The nanobody covers a patch of ureidoglycolate hydrolase made up of a short helix near the N terminus, the adjoining strands and several surrounding loops.

Target sequence: MIEIEPRPLSQAEFAPFGRVIEAPALPRRDYFDAELASRRSHANASLSLVTNDPVRESVLAFSSLECHPHSSQSFIPMSAGRWLVVVAPDALGRPDMQQALAFIAGPSQGITFRPGVWHLGLHVLDRRSTHAIFMWRDGTEGDETFVDVEPTTIDLSKILKEA

Starting nanobody: DVQLVESGGGLVQPGGSLRLSCAASGFTPSIPWTGWFRQAPGKEREFIGSIFLRSGSIFYAVSEKGRFTISRDNSKNTLYLQMNSLRPEDTAVYYCAAFVKEGKRGTFYWGQGTLVTVSS

Modelled complex:
């Protein structure tokens, strides 16, 4: 059983996995293009919305992770509370769960995963939430890979009380 | 306690080269992630690149492609940043960082930084 203590999302700590997307404090345009990538010439840009109900468990358990080997994937909150971002470094084609990280993203923080980054599917906190998802897809099994991992838990009890 | 000490900063002319070192000490488990950051005056701290110990994978920020090289000497527990073709905009304090997870808790450690100045 692997346990992970969640921590606030920050660009510095997320940098090995991708880019944190944050709005500028003053009027201006910031670009977040550097981590956007497609590795397949036939894949098409895909923009979708997903709505999820919040995690109800004070301890979240999971035993699989996913990655998108050929595309970056961006998640941008549209109407959201806080949400969970779980990543693991790669070790010889598999997630290194001993070094997995869990981040609590704020309602105004988005992310882009680099291609091939191991991550947990979207989990939202606080309330029913909607995110925009941008990536490249070709509709084949090459769009994503799932792997089984050691059973892992994240204790959300302190985080949920802060809401 | 992990301690990180950067060295090798200094004054260099445009087009020059500099090699920074980061000596790590005080850790018992291996450090799975180490990397370089920099902070120019008035700017946010910027990621340069990192290395994952277990896979040996090295990642670079796109803006640093081709000029900077990260390497590690495991026998000396030292991370290096080779910087070539330096420009005035590379002037910054350069920081080494490491992530160490002990049980369920992870901690990011930062060095004190070493100043690099690129000017004629």
């Amino acid at each position: 059983m692997i346990e992970i203590e969640p921590r606030p999302l920050s660009q510095a700590e997320f940098a090995p996995f991708g880019r944190v997307i944050e709005a500028p404090a003053l009027p201006r345009r910031d670009y977040f293009d550097a981590e956007l990538a497609s590795r397949r010439s036939h894949a098409n840009a895909s923009l979708s919305l997903v709505t999820n109900d919040p995690v109800r468990e004070s301890v979240l358990a999971f035993s699989s992770l996913e990655c998108h080997p050929h595309s970056s994937q961006s998640f941008i909150p549209m109407s959201a509370g806080r949400w969970l971002v779980v990543v693991a470094p790669d070790a010889l084609g598999r997630p290194d769960m001993q070094q997995a990280l869990a981040f609590i993203a704020g309602p105004s923080q988005g992310i882009t995963f680099r291609p091939g980054v191991w991550h947990l599917g979207l989990h939202v906190l606080d309330r029913r939430s909607t995110h925009a998802i941008f990536m490249w897809r070709d509709g084949t099994e090459g769009d994503e890979t799932f792997v089984d991992v050691e059973p892992t838990t994240i204790d959300l009890s302190k985080i949920l009380k802060e809401a | 306690d992990v301690q990180l000490v950067e060295s090798g900063g200094g004054l260099v002319q445009p087009g020059g080269s500099l090699r920074l070192s980061c000596a790590a000490s005080g850790f018992t488990p291996s450090i799975p992630w180490t990397g370089w950051f920099r902070q120019a005056p008035g700017k946010e701290r910027e990621f340069i690149g990192s290395i994952f110990l277990r896979s040996g994978s090295i990642f670079y920020a796109v803006s640093e492609k081709g000029r900077f090289t990260i390497s590690r000497d495991n026998s000396k527990n030292t991370l290096y940043l080779q910087m070539n073709s330096l420009r005035p905009e590379d002037t910054a304090v350069y920081y080494c960082a490491a992530f160490v997870k002990e049980g369920k808790r992870g901690t990011f450690y930062w060095g004190q930084g070493t100043l690099v100045t690129v000017s004629s």

All interfaces were modelled, and all effects on binding were computed from those models rather than measured. Residues are numbered sequentially along each chain, not by an antibody scheme. Each step mutated the template, meaning the best nanobody so far.

## Step 1: position 54

The mutation p.Arg54Gln replaced a CDR2 arginine that formed a salt bridge with target Asp96. Predicted binding was much weaker. The variant could not be placed reliably on the target. The starting interface may have depended on that charge pair, although this does not show that every design would.

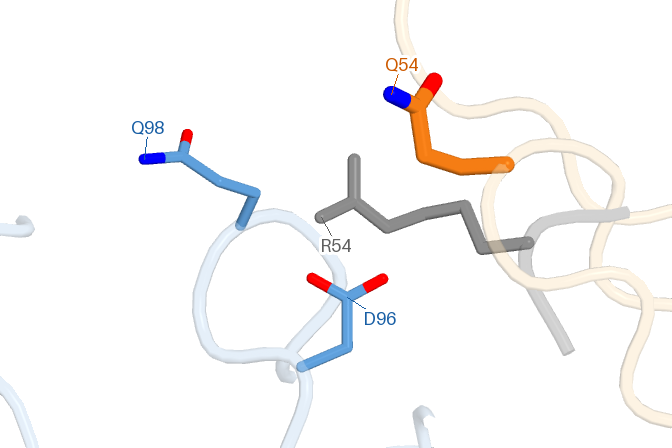
The site of p.Arg54Gln with target Asp96 and Gln98, showing the old side chain in gray, the new in orange and target residues in blue. Dashes in these pictures mark polar contacts in a single prediction; only those that persist from model to model count as bonds in the text.

## Step 2: positions 105 and 108

In CDR3, p.Arg105Trp + p.Phe108Tyr changed an arginine paired with target Glu5 and a phenylalanine resting on target Glu13. The variant was predicted to bind more weakly. Its orientation was uncertain, and the cost of losing the salt bridge could not be separated from that of adding a hydroxyl.

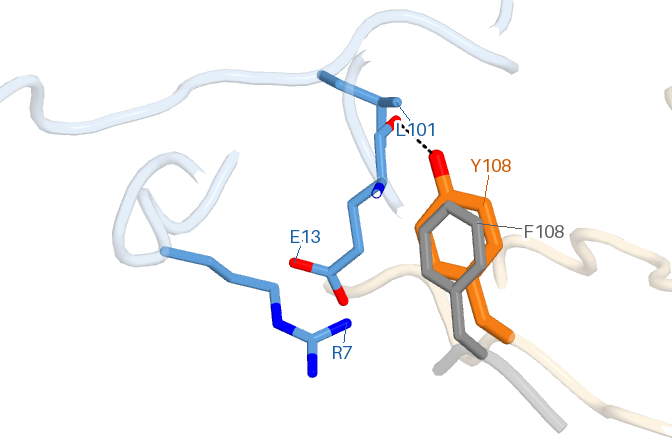
The p.Phe108Tyr mutation beside target Arg7, Glu13 and Leu101.

## Step 3: positions 32 and 52

With p.Pro32Tyr + p.Phe52Tyr, tyrosines replaced a CDR1 proline touching target Gln99 and a CDR2 phenylalanine lying against target Pro16 and Pro89. Predicted binding weakened. No dependable model of the complex emerged, but either larger side chain may have crowded the interface.

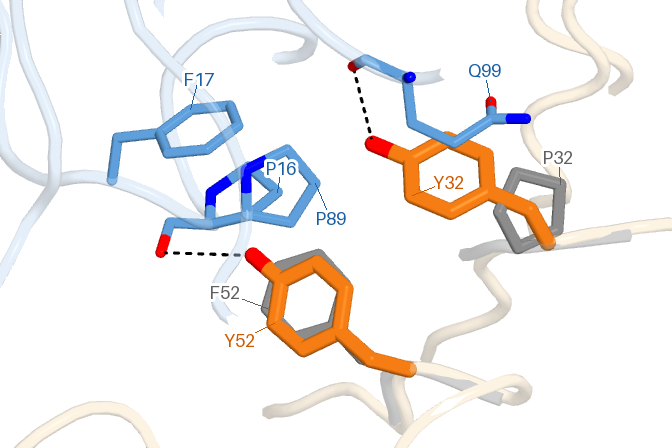
The mutations p.Pro32Tyr + p.Phe52Tyr with target Pro16, Phe17, Pro89 and Gln99.

## Step 4: positions 33 and 99

The pair p.Trp33Val + p.Phe99His altered a CDR1 tryptophan on target Pro16 and a CDR3 phenylalanine on target Leu101. This design was predicted to bind much more weakly, and its contacts could not be assigned. Both mutations reduced hydrophobic surface, so either could have been responsible.

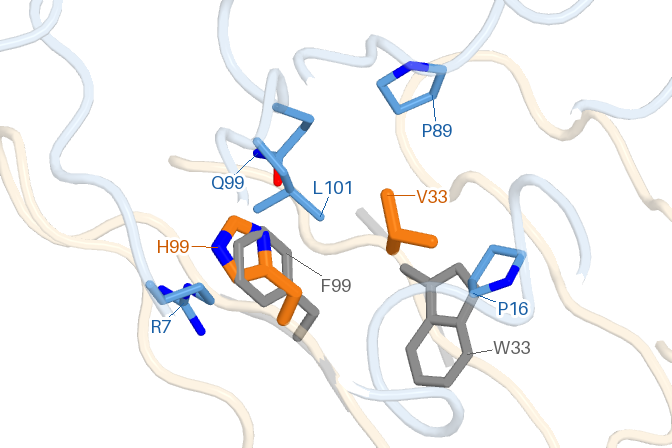
The mutations p.Trp33Val + p.Phe99His near target Arg7, Pro16 and Leu101.

## Step 5: position 106

The mutation p.Gly106Tyr added a side chain to a CDR3 residue whose backbone was hydrogen-bonded to target Arg7. Predicted binding was stronger, and the variant became the template.

Tyr106 kept that bond, lay against target Leu101 and formed a hydrogen bond to the backbone of target Ala100. The ring probably covered surface that glycine had left bare. Elsewhere, binder Ser50 gained contact with target Pro16, and binder Arg54 with target Gln98 and Gln99, while binder Lys101 lost its contacts with target Glu3 and Gln99.

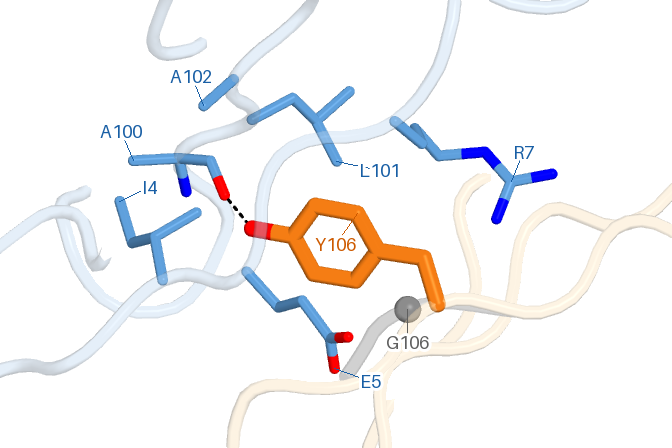
The p.Gly106Tyr mutation with target Arg7, Ala100 and Leu101.

## Step 6: position 99

In the new template, p.Phe99Ile removed a ring nestled among target Arg7, Glu13, Leu101 and Phe103. Much weaker binding was predicted, with no well-defined complex. Isoleucine is also hydrophobic, so its shape, branched close to the backbone, may have been the difficulty.

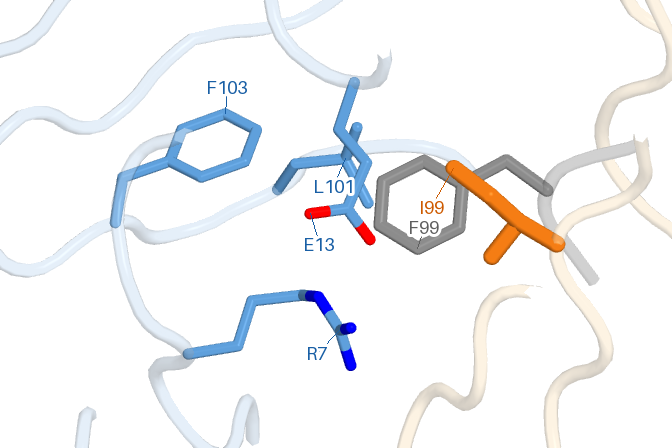
The p.Phe99Ile mutation among target Arg7, Glu13, Leu101 and Phe103.

## Step 7: positions 57 and 104

The mutations p.Ser57Arg + p.Lys104Tyr affected two polar sites. Binder Ser57 had hydrogen-bonded to the backbone of target Asp90, while binder Lys104 had a salt bridge to target Glu3 and a backbone bond to target Glu5. Predicted binding was far weaker. The placement was unreliable, and lost polar pairing or added bulk at either site could have been the cause.

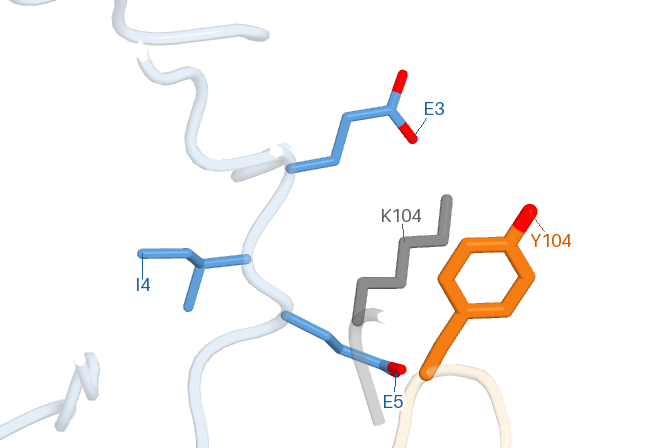
The p.Lys104Tyr mutation, overlaid on the template's pose, with target Glu3, Ile4 and Glu5.

## Step 8: positions 55 and 101

Next, p.Ser55Gln + p.Lys101Ile replaced a serine touching target Ala91 and a lysine hydrogen-bonded to the backbone of target Gln98. The variant was predicted to bind much more weakly and gave no trustworthy structure. Glutamine may have been too long beside the target loop, and an isoleucine side chain cannot donate a hydrogen bond.

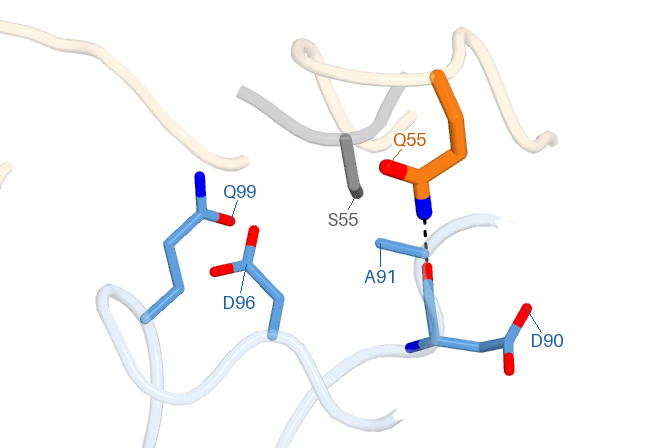
The p.Ser55Gln mutation beside target Asp90, Ala91, Asp96 and Gln99.

## Step 9: positions 99 and 108

The pair p.Phe99Tyr + p.Phe108Met changed two CDR3 rings, the first contacting target Arg7, Glu13, Leu101 and Phe103, and the second target Ala12 and Glu13. The design was predicted to bind more tightly, and both mutations were carried forward.

Tyr99 hydrogen-bonded to target Arg7 and stayed against Glu13 and Leu101, while Met108 kept the old ring's partners. Binder Glu44 gained a salt bridge to target Arg19, and binder Phe47 and Phe59 reached target Arg114 and Pro89, respectively, although some packing was lost elsewhere. A hydroxyl plausibly suited this partly charged site, but neither mutation was tested alone.

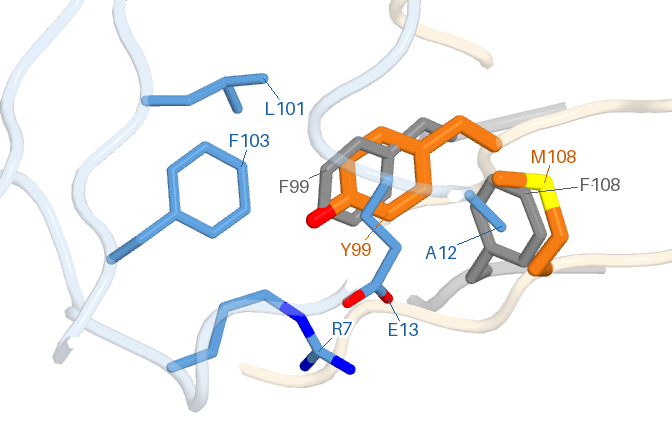
The mutations p.Phe99Tyr + p.Phe108Met with target Arg7, Ala12, Glu13 and Leu101.

## Step 10: position 52

The mutation p.Phe52Lys replaced a ring surrounded by target Pro16, Phe17, Pro89 and Gln99. Predicted binding fell sharply, and the binding mode was left unresolved. This largely nonpolar site probably offered little compensation for burying a charge.

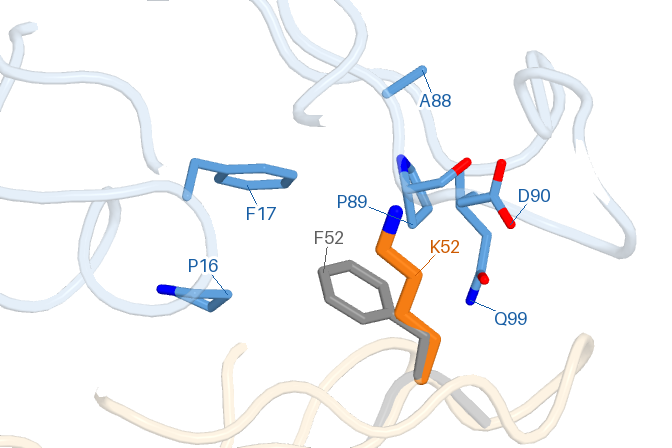
The p.Phe52Lys mutation, overlaid on the template's pose, with target Pro16, Phe17, Pro89 and Gln99.

## Step 11: positions 57 and 106

Two hydroxyls were removed by p.Ser57Ala + p.Tyr106Phe. The serine had bonded to the backbone of target Asp90, and the tyrosine had contacted target Arg7 and Leu101. Predicted binding was weaker.

Ala57 made no consistent contact, whereas Phe106 kept the tyrosine's interactions. The contacts gained in step 9 by binder Glu44, Phe47 and Phe59 disappeared, and some packing returned elsewhere. The lost serine bond was a plausible cause, though it was not isolated.

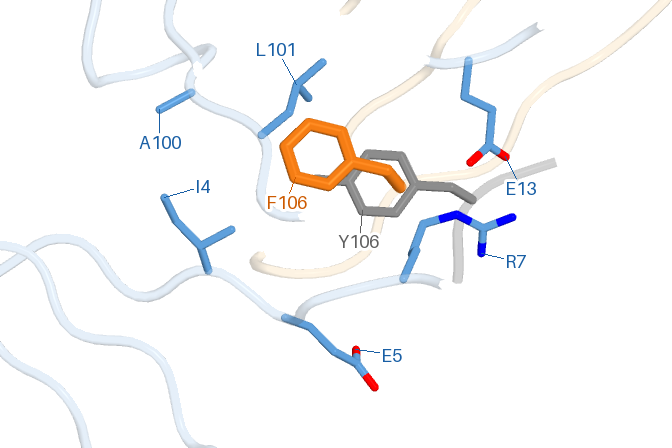
The p.Tyr106Phe mutation near target Arg7, Ala100 and Leu101.

## Step 12: position 32

In CDR1, p.Pro32Ile replaced a proline whose backbone was hydrogen-bonded to target Gln99. The variant was predicted to bind much more tightly and became the template.

Ile32 retained the bond and also packed against target Gln99. A closer side-chain fit, or release of proline's constraint on the loop, may have helped, but the small change in contacts did not fully explain so large a gain.

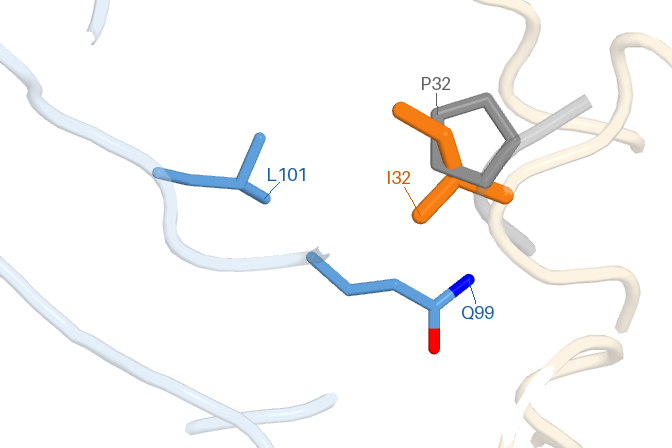
The p.Pro32Ile mutation with target Gln99 and Leu101.

## Step 13: positions 33 and 52

The pair p.Trp33Gly + p.Phe52His changed two rings that shared target Pro16. The tryptophan also touched target Glu13, and the phenylalanine target Phe17, Pro89 and Gln99. Predicted binding was far weaker. No reliable complex was obtained, probably because much of the nonpolar cover over the target helix was gone.

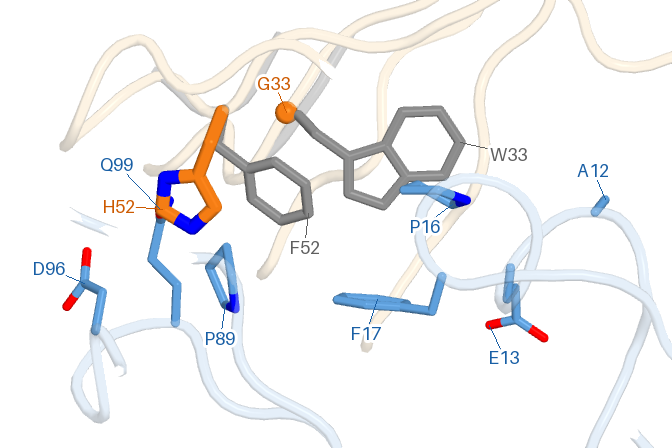
The mutations p.Trp33Gly + p.Phe52His, overlaid on the template's pose, with target Glu13, Pro16, Phe17 and Pro89.

## Step 14: positions 54 and 59

In CDR2, p.Arg54Thr + p.Phe59Leu replaced an arginine that paired with target Asp96 and touched Gln98 and Gln99, along with a phenylalanine on target Pro89. Predicted binding was essentially unchanged, and the template was kept.

Thr54 touched only target Gln99, and Leu59 met target Pro16. In contrast to step 1, losing the salt bridge was tolerated. The improved template, the use of threonine or the accompanying leucine could account for the difference.

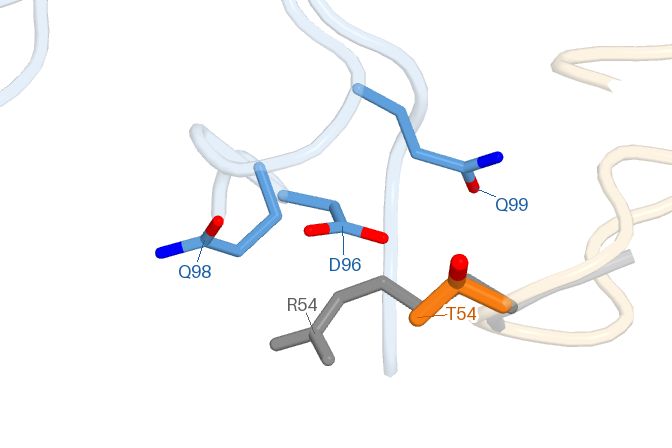
The p.Arg54Thr mutation with target Asp96, Gln98 and Gln99.

## Step 15: position 99

The mutation p.Tyr99Leu removed a tyrosine that hydrogen-bonded to target Arg7 and Glu13 and lay against Glu13 and Leu101. The variant was predicted to bind about as tightly and was not adopted.

Leu99 kept the packing without those bonds, and binder Tyr106 regained a backbone bond to target Arg7. Packing therefore seemed to matter more than the hydroxyl. The contrast with isoleucine in step 6 pointed to side-chain shape, although the templates differed.

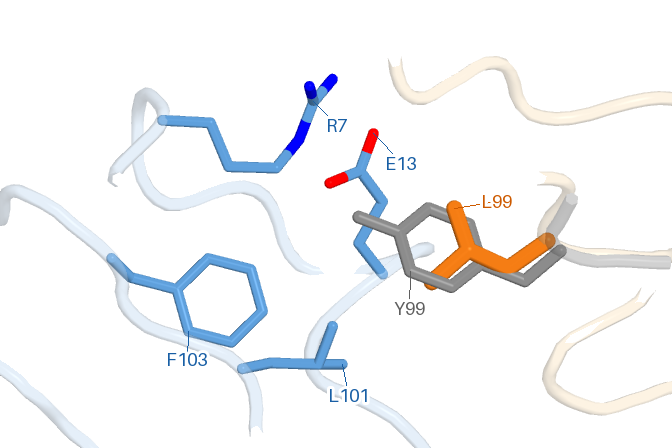
The p.Tyr99Leu mutation among target Arg7, Glu13, Leu101 and Phe103.

## Step 16: position 33

With p.Trp33Arg, a charged side chain replaced the indole resting on target Glu13 and Pro16. Predicted binding was much weaker, and the new contacts could not be determined. Despite the nearby glutamate, the site appeared to need a broad ring, consistent with the valine and glycine variants.

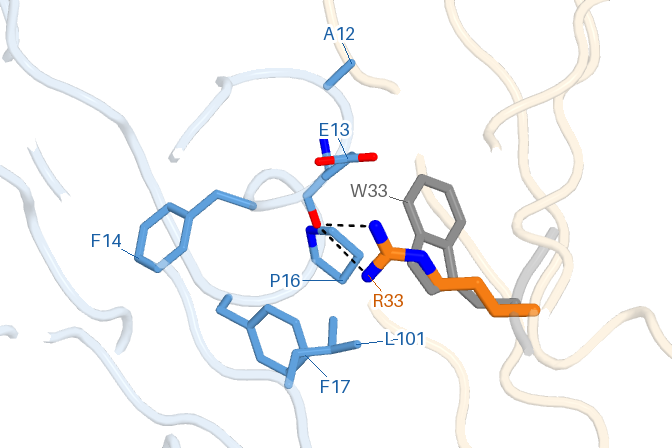
The p.Trp33Arg mutation beside target Glu13, Pro16 and Phe17.

## Step 17: position 106

The mutation p.Tyr106Trp enlarged the ring lying on target Arg7 and Leu101. The design was predicted to bind more weakly. Trp106 touched the same residues, so the contacts did not explain the decline, though the larger ring may have fitted less comfortably.

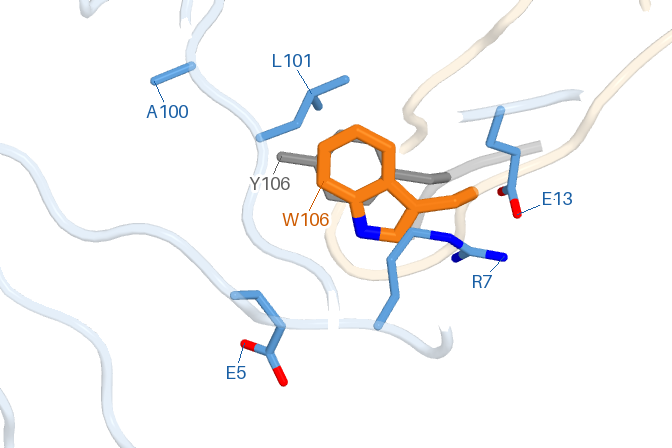
The p.Tyr106Trp mutation with target Arg7, Ala100 and Leu101.

## Step 18: position 50

In CDR2, p.Ser50Asn replaced a serine in contact with target Pro16. Predicted binding stayed about the same, and the template was retained. Asn50 made the same contact, suggesting room for either small polar residue.

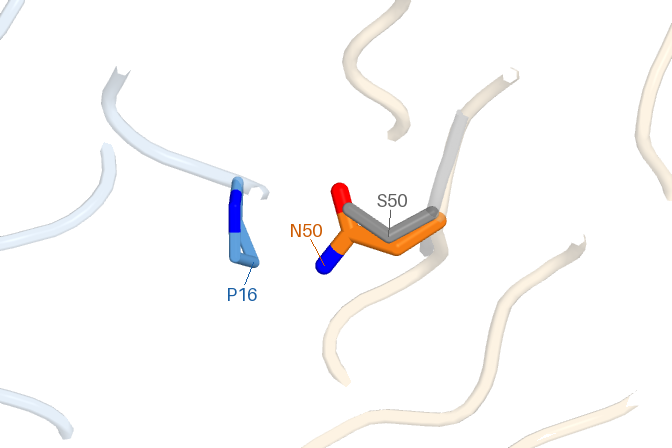
The p.Ser50Asn mutation beside target Pro16.

## The resulting design

The best design was the template from step 12, carrying p.Pro32Ile + p.Phe99Tyr + p.Gly106Tyr + p.Phe108Met. It was predicted to bind much more tightly than the starting nanobody, and its interface was modelled with confidence.

Final sequence: DVQLVESGGGLVQPGGSLRLSCAASGFTPSIIWTGWFRQAPGKEREFIGSIFLRSGSIFYAVSEKGRFTISRDNSKNTLYLQMNSLRPEDTAVYYCAAYVKEGKRYTMYWGQGTLVTVSS

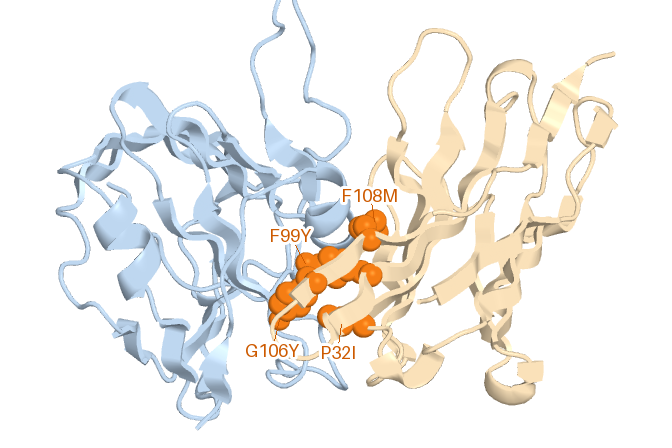
The whole final complex, with the target in pale blue, the binder in pale orange and side chains that differ from the start as orange spheres.

The predictions favored a binder with an aromatic core, Trp33 and Phe52, around target Pro16. Beside it, they favored Ile32 against target Gln99 and Tyr106 across target Arg7 and Leu101. At binder position 99, either tyrosine or leucine supplied the packing on target Glu13 and Leu101, with Met108 alongside on the helix. Among the binder's polar residues, Ser57 appeared worth keeping for its bond to the target backbone, position 50 accepted serine or asparagine, and the value of Arg54 depended on context.

The predictions argued against positive charge or smaller side chains at binder positions 33 and 52, isoleucine at 99, and glycine or tryptophan at 106. Replacing binder Lys101, Lys104 or Arg105 with bulky uncharged residues also accompanied weaker predicted binding, although each was changed only as part of a pair.